Interviewer: Our target is a fibronectin type-III domain of human receptor-type tyrosine-protein phosphatase beta: QVTDLHVANQGMTSSLFTNWTQAQGDVEFYQVLLIHENVVIKNESISSETSRYSFHSLKSGSLYSVVVTTVSGGISSRQVVVEGRT

The starting binder is an antibody Fv: VH: QVQLVQSGAEVKKPGSSVKVSCKASGGTSSILMIHWVRQAPGQGLEWMGEILAVLGTTDYNQRFKGRVTITADESTSTAYMELSSLRSEDTAVYYCARPARGLQGQILAIWGQGTLVTVSS VL: DIVMTQTPLSLSVTPGQPASISCRSSQSVTSSGGNSYLHWYLQKPGQSPQLLIYEASNRASGVPDRFSGSGSGTDFTLKISRVEAEDVGVYYCMQSLEPPDTFGQGTKLEIK

Predicted complex (target, then binder):
Amino acid sequence: QVTDLHVANQGMTSSLFTNWTQAQGDVEFYQVLLIHENVVIKNESISSETSRYSFHSLKSGSLYSVVVTTVSGGISSRQVVVEGRT
Amino acid sequence: QVQLVQSGAEVKKPGSSVKVSCKASGGTSSILMIHWVRQAPGQGLEWMGEILAVLGTTDYNQRFKGRVTITADESTSTAYMELSSLRSEDTAVYYCARPARGLQGQILAIWGQGTLVTVSS
Amino acid sequence: DIVMTQTPLSLSVTPGQPASISCRSSQSVTSSGGNSYLHWYLQKPGQSPQLLIYEASNRASGVPDRFSGSGSGTDFTLKISRVEAEDVGVYYCMQSLEPPDTFGQGTKLEIK
């Protein structure tokens, strides 16, 4: 599973910047979800070699939730979630 | 000012099931992630499991050996915890809890008022 | 399961005096990134638990600055610089690094 998940707008009104500490062990990729108003609006598969992802063109002043899991052999880890605002 | 309001106290017989509700109200809405924690009389706190509401995905404390089921209904902003095959040692106050904005989902910032479940023959 | 051990289990303090509560885990609850997944809760008599400190040292919203947390790895401490009557209750540490999440046994703080 990932640790240290952080989500911030970094002063931007329509973007969210996420980062985490790389998981140890056999990780094939990270799955990163963006949730707005109880709907998954982004579902991204991210290389296991990176520990960050950014979302752009979001509604300003809005609440989003970022969910990160590790995937290996088709099996997902415990979900880590943080809610952030643009 | 999200608040979590739980269903009322229940008295149950051994072998039956109980389903406790946890409704989020106030603030901006979503239950996002709900955890369930119980406390037997005079005892400490025990984590039971969690649900990420939008996906319906759960993680359970294996101590309960499949007796716990956590569900959520986003349309009513309500999460549920069902504990089956009740035993006298399941007598406890059951709490729901959730994270605050900006904190990781495992940090229990907002708690319900608790629901007493008494299991007696 | 990670076992969380609190000491002392009971503490009686004169108002205005400091208090210190220790929490030790059976294995590290600090991530490789250095963040400690160790949180402190207070349960006042007849109430639900409330979050005091998250991630070892961050005070939750509305928590007075007389409360502070410190530590890393397996050893953590909650300190109250000047105990007040409203601080009475049971204090719990909790780890959230590895499921199942686990709590310490609790430390009951009383005013003498």
């Amino acid at each position: 599973q990932v640790t240290d998940l952080h989500v911030a707008n970094q002063g931007m009104t329509s973007s969210l910047f996420t980062n985490w500490t790389q998981a140890q062990g056999d990780v094939e990729f990270y799955q990163v979800l963006l949730i707005h108003e109880n709907v998954v609006i982004k579902n991204e598969s991210i290389s296991s070699e990176t520990s960050r992802y950014s979302f752009h063109s979001l509604k300003s002043g809005s609440l989003y939730s970022v969910v990160v899991t590790t995937v290996s052999g088709g099996i997902s880890s415990r979900q880590v979630v943080v809610e952030g605002r643009t | 000012q999200v608040q979590l309001v739980q269903s009322g106290a229940e008295v149950k017989k051994p072998g039956s099931s109980v389903k406790v509700s946890c409704k989020a109200s106030g603030g901006t809405s979503s239950i996002l992630m709900i955890h369930w924690v119980r406390q037997a009389p005079g005892q400490g706190l025990e984590w039971m499991g969690e649900i990420l509401a939008v996906l319906g995905t759960t993680d359970y404390n294996q101590r309960f050996k499949g007796r716990v089921t956590i569900t959520a209904d986003e349309s009513t902003s309500t999460a549920y915890m069902e504990l089956s095959s009740l035993r006298s040692e399941d007598t406890a106050v059951y709490y729901c809890a959730r994270p605050a904005r900006g904190l990781q989902g495992q940090i229990l910032a907002i708690w319900g008022q608790g629901t007493l479940v008494t299991v007696s023959s | 399961d990670i076992v969380m051990t609190q000491t002392p289990l009971s503490l009686s303090v004169t108002p205005g005096q400091p208090a210190s509560i220790s929490c030790r885990s059976s294995q590290s609850v600090t991530s490789s990134g250095g963040n400690s997944y160790l949180h402190w809760y207070l349960q006042k008599p007849g109430q639900s638990p409330q979050l005091l400190i998250y991630e070892a040292s961050n005070r939750a919203s509305g928590v007075p600055d007389r409360f502070s947390g410190s530590g890393s790895g397996t050893d953590f401490t909650l300190k109250i610089s000047r105990v007040e009557a409203e601080d009475v209750g049971v204090y719990y540490c909790m780890q959230s690094l590895e499921p199942p999440d686990t709590f310490g046994q609790g430390t009951k703080l009383e005013i003498k």

Where does it sit?

Designer: Across target strands bearing I35, L63 and V80 to E83, and loops bearing T3, D4, N38 and R78. Numbering is sequential along each chain. All structures and binding changes here are computed predictions, not measurements.

Interviewer: The starting design is our baseline. Does light-chain N35G improve binding, or is it a liability?

Designer: Neither; it's predicted to be neutral. The asparagine hydrogen-bonds to target D4, and glycine does so through its backbone, which may make the side chain dispensable.

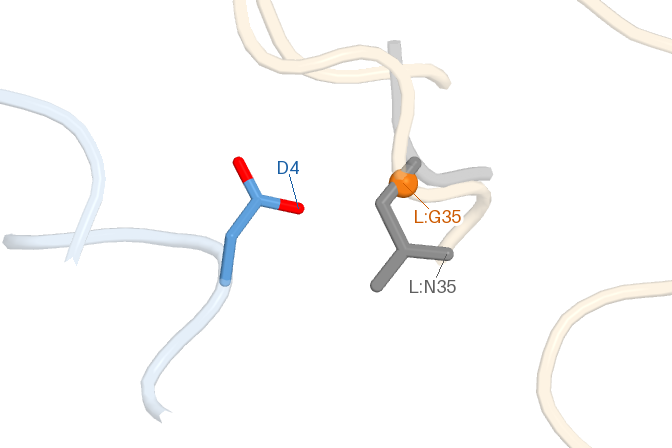
Light-chain N35G beside target D4, with the old side chain gray, the new one orange and target residues blue. Only one of the repeated predictions is pictured each time, with dashes for its possible hydrogen bonds; the text counts only contacts that most of the models share.

Interviewer: Real talk, is heavy-chain Q106R bad news for binding?

Designer: No, the predicted news is neutral. Both residues rest against target R78. Arginine adds a hydrogen bond to the target's Q79 backbone, but brings two positive charges together, and contacts with target N38 and E83 drop out elsewhere. These effects may cancel.

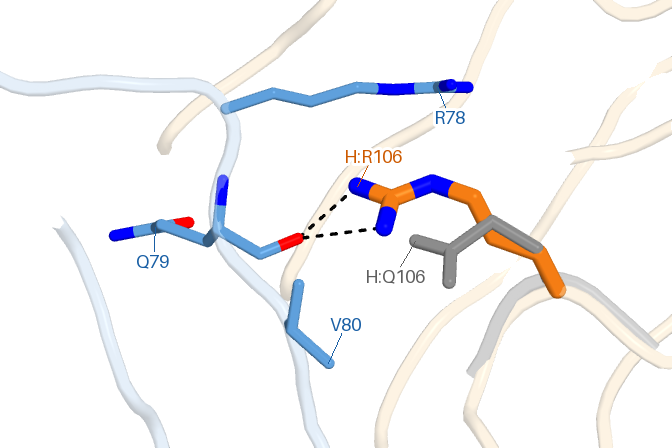
Heavy-chain Q106R with target R78, Q79 and V80.

Interviewer: Would heavy-chain M33I/V54L/L103I with light-chain S31Y be a step backward?

Designer: Yes, predicted binding worsens. The original heavy-chain residues touch target V81, I35 and N38, and the serine hydrogen-bonds to target D4. The variant has no reliable pose, so contacts can't explain the loss.

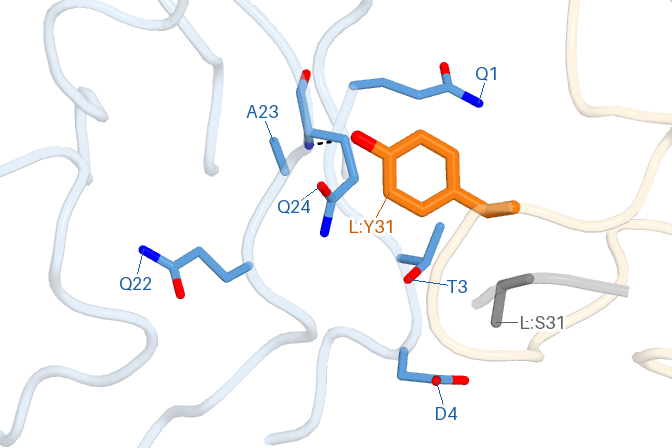
Light-chain S31Y near target T3, D4 and Q24.

Interviewer: Does heavy-chain M33T help or hurt?

Designer: Neither, in the prediction. Methionine lies against target V81, while the shorter threonine finds no lasting partner. Heavy-chain R98 also loses its salt bridge to target E83, so both contacts seem expendable here.

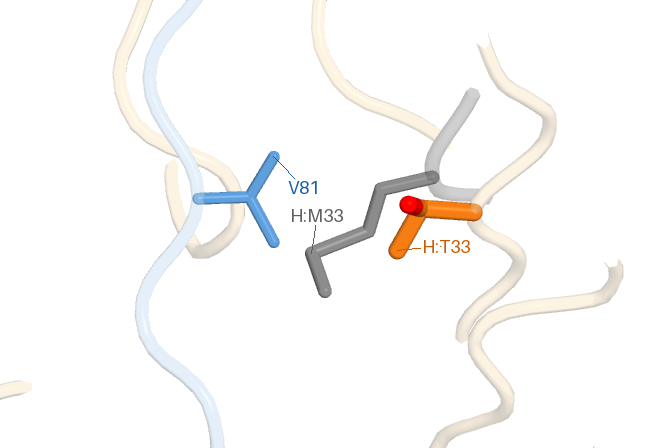
Heavy-chain M33T beside target V81.

Interviewer: Is heavy-chain M33I/R101W/L103F with light-chain D101Q bad news?

Designer: Yes, modelled binding suffers. The swaps remove an arginine lying against target L63 and E83 and an aspartate paired with target R78, while adding aromatic bulk. Without a dependable pose, the cause stays open.

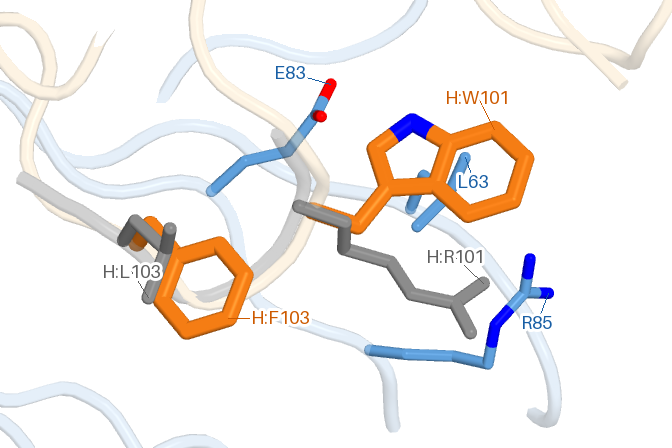
Heavy-chain R101W/L103F with target L63, E83 and R85.

Interviewer: Would heavy-chain G105T with light-chain V29L/S31D/P99I set the binder back?

Designer: Yes, predicted binding falls sharply. Heavy-chain G105 bonds backbone to backbone with target V81, where a branched threonine might not fit. Light-chain S31D also puts an acid where serine bonds to acidic target D4. Both are guesses, since no clear pose emerges.

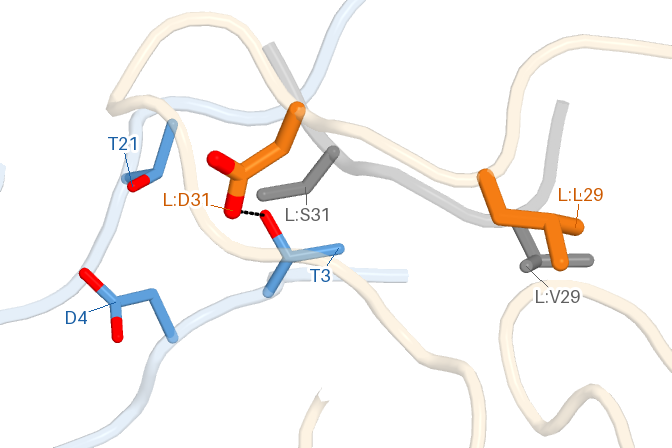
Light-chain V29L/S31D near target T3, D4 and T21.

Interviewer: Is heavy-chain L52V/V54Y/D59E/Q104M an improvement or a liability?

Designer: A predicted liability. In the baseline, leucine meets target V67 and Q79, valine meets target I35 and N38, aspartate pairs with target R78, and glutamine covers target V80. Reshaping all four may spoil the fit, but the new pose is uncertain.

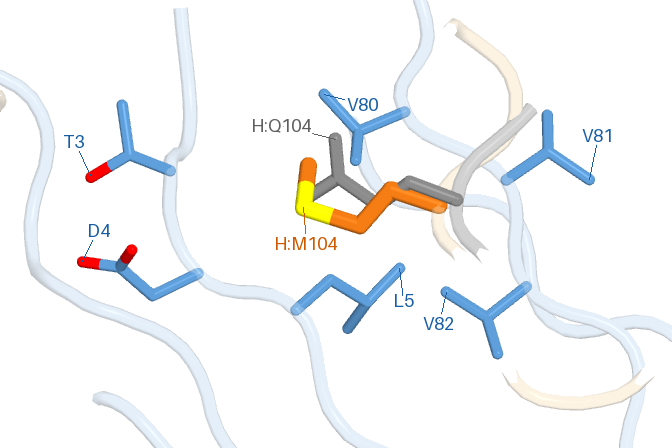
Heavy-chain Q104M with target T3 to L5 and V80 to V82.

Interviewer: Is light-chain Y37V bad news for binding?

Designer: No, it's computed as neutral. Tyrosine touches target T3 and hydrogen-bonds to target D4; valine does neither. Nearby light-chain residues pick up contacts with target T3, D4 and Q24, perhaps compensating.

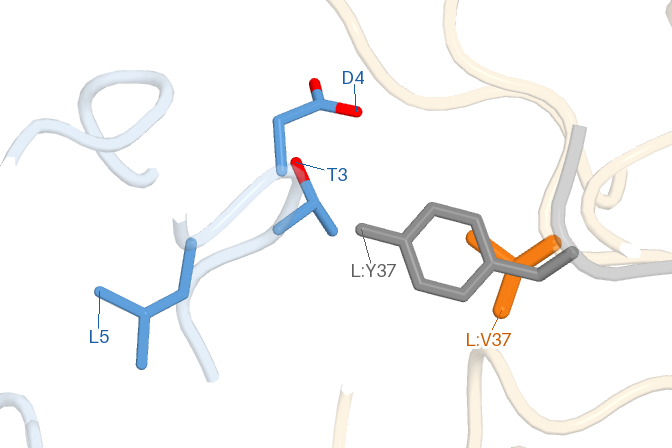
Light-chain Y37V beside target T3, D4 and L5.

Interviewer: Would heavy-chain T57S/R101P/Q104P with light-chain G33N be a step backward?

Designer: Yes, expected binding worsens, with no trustworthy pose. The prolines replace residues touching target L63, E83 and V80. Proline restricts the backbone and could distort this loop's pairing with the target strand, though this round can't isolate that.

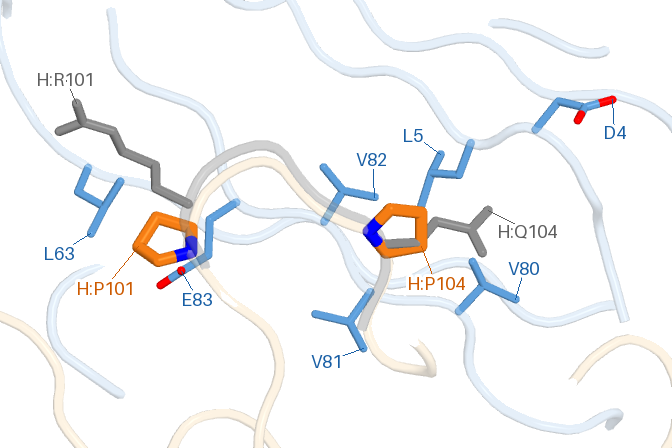
Heavy-chain R101P/Q104P near target L63 and V80 to E83.

Interviewer: Does heavy-chain T57S/G105T with light-chain S31Q/P99R help, or is it a liability?

Designer: It's a large predicted liability. The original residues contact target Q79, V81, D4 and R78, respectively, and the variant can't be placed reliably. Both rounds containing heavy-chain G105T fare very badly, which casts suspicion on it without proving anything.

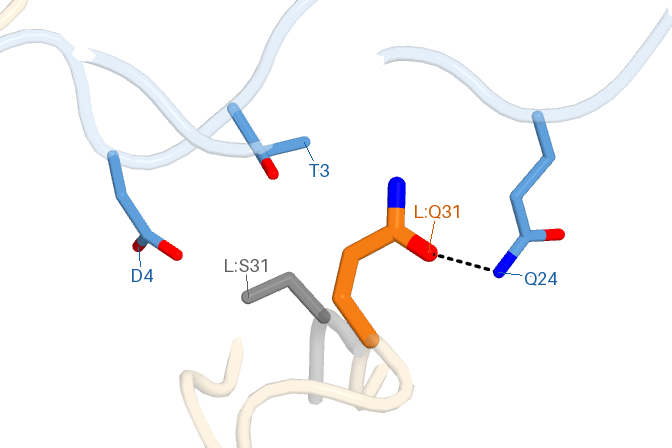
Light-chain S31Q with target T3, D4 and Q24.

Interviewer: Real talk, is heavy-chain L103F/Q104S with light-chain S31Q/P99R bad news?

Designer: Yes, predicted binding suffers. Serine may fall short of target V80, which glutamine reaches, and arginine in place of proline could repel target R78. The pose is unresolved, so neither explanation is secure.

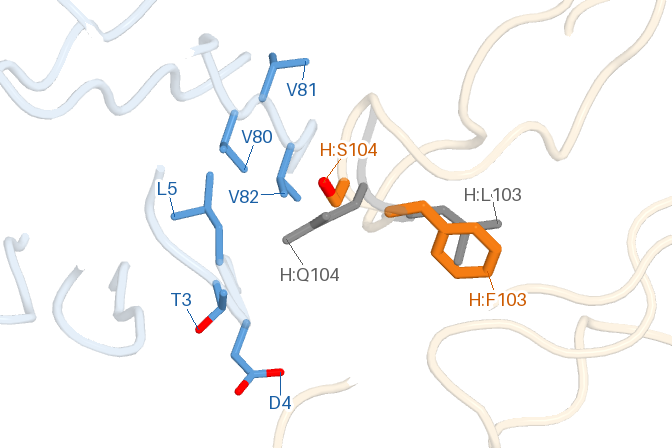
Heavy-chain L103F/Q104S near target V80, V81 and V82.

Interviewer: Would heavy-chain T58A/P99R/R101I/Q104E be a step backward?

Designer: No, the prediction is more like standing still. Alanine, like threonine, has no stable contact. The new arginine forms a salt bridge with target E83, isoleucine keeps touching target L63, and glutamate trades target V80 for H6 and V82. Losses elsewhere, including the bridge from heavy-chain D59 to target R78, may offset the gains.

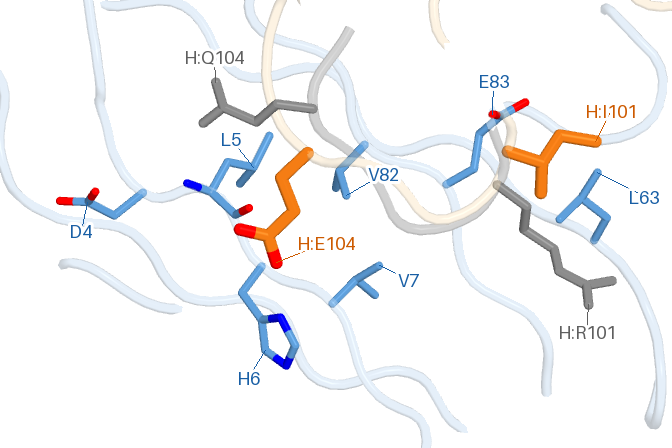
Heavy-chain R101I/Q104E with target H6, L63, V82 and E83.

Interviewer: Does heavy-chain S29T improve binding or weaken it?

Designer: Neither, as modelled. Serine and threonine both lack a persistent target contact, so the extra methyl group probably has little to act on.

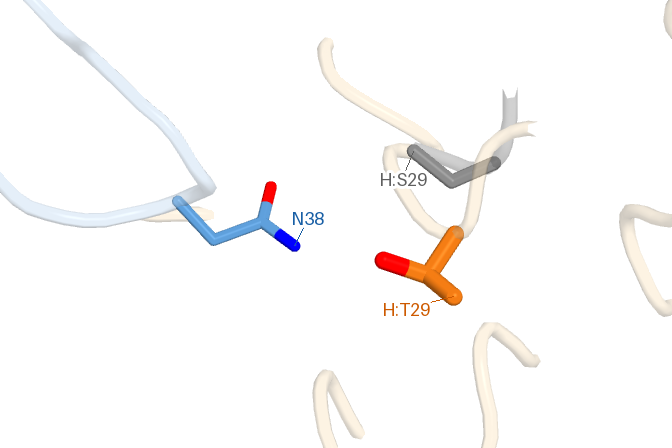
Heavy-chain S29T near target N38.

Interviewer: Is light-chain Y37H bad news?

Designer: No, predicted binding holds level. Histidine keeps a ring against target T3 and a hydrogen bond to target D4, losing the bond to that residue's backbone. Since valine is tolerated too, tyrosine seems optional.

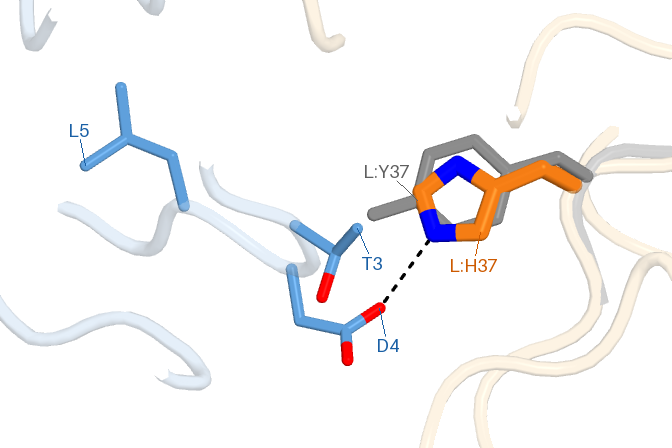
Light-chain Y37H beside target T3, D4 and L5.

Interviewer: Would heavy-chain M33Y be a step backward?

Designer: No, a predicted step forward, and it becomes the baseline. Tyrosine rests on target V81 as methionine does, but its broad ring may cover that hydrophobic side chain better, where threonine loses touch. Nearby contacts shift too: heavy-chain S29 hydrogen-bonds to target E83, while heavy-chain S30 meets target L63 and now bonds backbone to backbone with target N38.

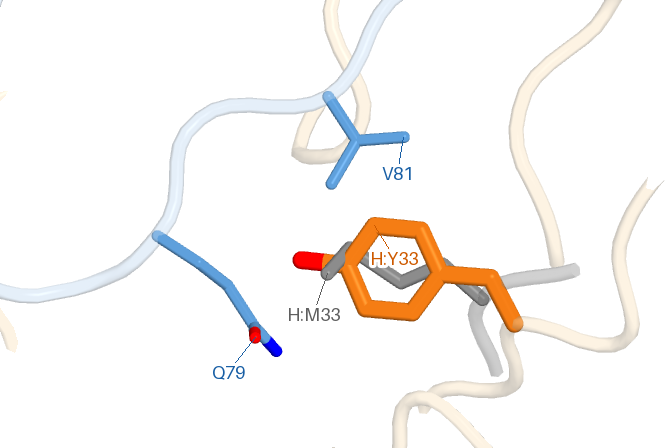
Heavy-chain M33Y with target Q79 and V81.

Interviewer: On that baseline, does light-chain D101G help or hurt?

Designer: Neither is predicted, so aspartate stays. Glycine gives up a salt bridge to target R78, apparently at little cost, perhaps because heavy-chain E50 still balances that charge.

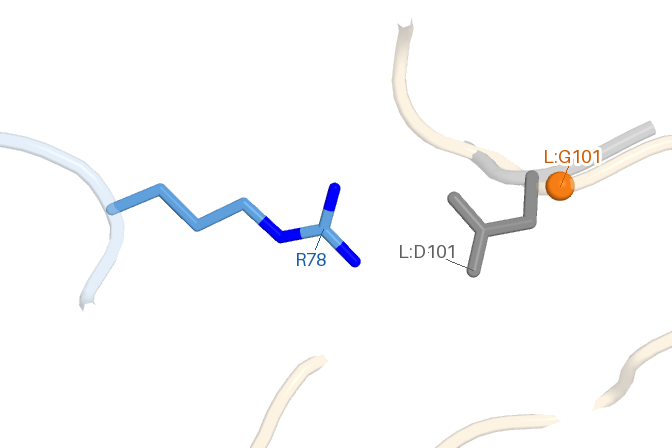
Light-chain D101G beside target R78.

Interviewer: Is heavy-chain S29T/P99G/Q106R with light-chain Y37V bad news?

Designer: No, good news: predicted binding rises, and all four swaps join the baseline. Arginine again bonds to the target's Q79 backbone. Threonine loses the bond to target E83, and valine keeps touching target T3 but lets go of D4. Elsewhere, heavy-chain Q104 and light-chain S31 gain hydrogen bonds to target T3.

Glycine, like the proline before it, has no lasting contact, but may let the loop relax. The other three swaps are each neutral alone on the starting design, yet the baseline differs here, so glycine can't claim the credit.

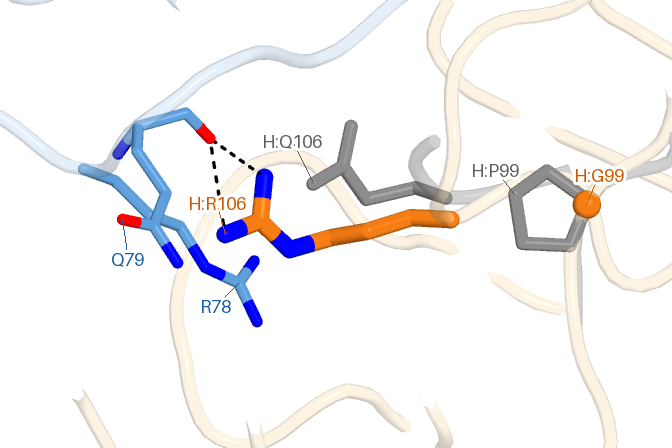
Heavy-chain P99G/Q106R with target R78 and Q79.

Interviewer: Would heavy-chain E50N be a step backward?

Designer: Yes, predicted binding worsens greatly, so glutamate stays. It forms a salt bridge with target R78, which the shorter, uncharged asparagine cannot. No reliable pose remains, but this lone swap suggests the pairing is an anchor.

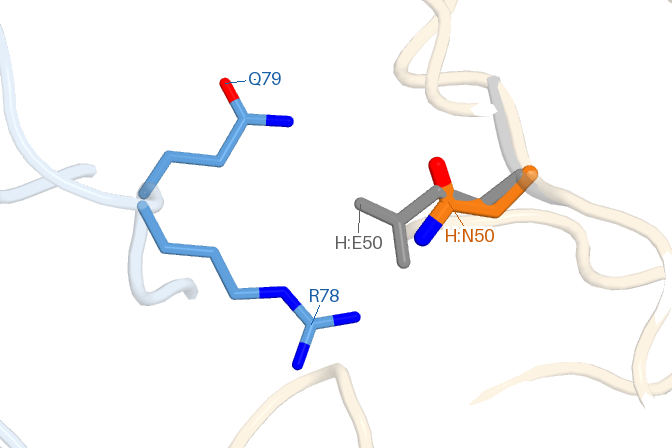
Heavy-chain E50N, laid onto the earlier design's pose, with target R78 and Q79.

Interviewer: Which design comes out best overall?

Designer: The one carrying heavy-chain S29T/M33Y/P99G/Q106R and light-chain Y37V. Its predicted binding is far better than the starting design's, with moderate confidence in the interface. Its sequence is: VH: QVQLVQSGAEVKKPGSSVKVSCKASGGTTSILYIHWVRQAPGQGLEWMGEILAVLGTTDYNQRFKGRVTITADESTSTAYMELSSLRSEDTAVYYCARGARGLQGRILAIWGQGTLVTVSS VL: DIVMTQTPLSLSVTPGQPASISCRSSQSVTSSGGNSVLHWYLQKPGQSPQLLIYEASNRASGVPDRFSGSGSGTDFTLKISRVEAEDVGVYYCMQSLEPPDTFGQGTKLEIK

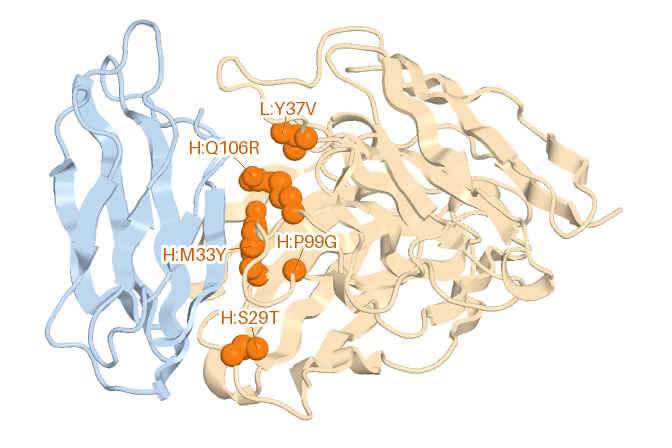
The final complex, with the target pale blue, the binder pale orange and side chains that differ from the start as orange spheres.

Interviewer: What does this target want from a binder?

Designer: The predictions favor an acid at heavy-chain 50 facing target R78 and a tyrosine at heavy-chain 33 over target V81; single swaps support both. The best model also keeps hydrophobic heavy-chain L52, V54 and L55 against target V67, I35 and L33, and heavy-chain G102 and G105 paired with the target backbone. Heavy-chain G99 and R106 are favored only as part of a combination, while light-chain 35, 37 and 101 tolerate smaller residues.

The predictions argue against removing the heavy-chain E50 charge. More tentatively, since these swaps come in groups, they discourage threonine at heavy-chain 105, prolines at heavy-chain 101 and 104, larger residues at light-chain 31, and replacing light-chain P99 beside target R78.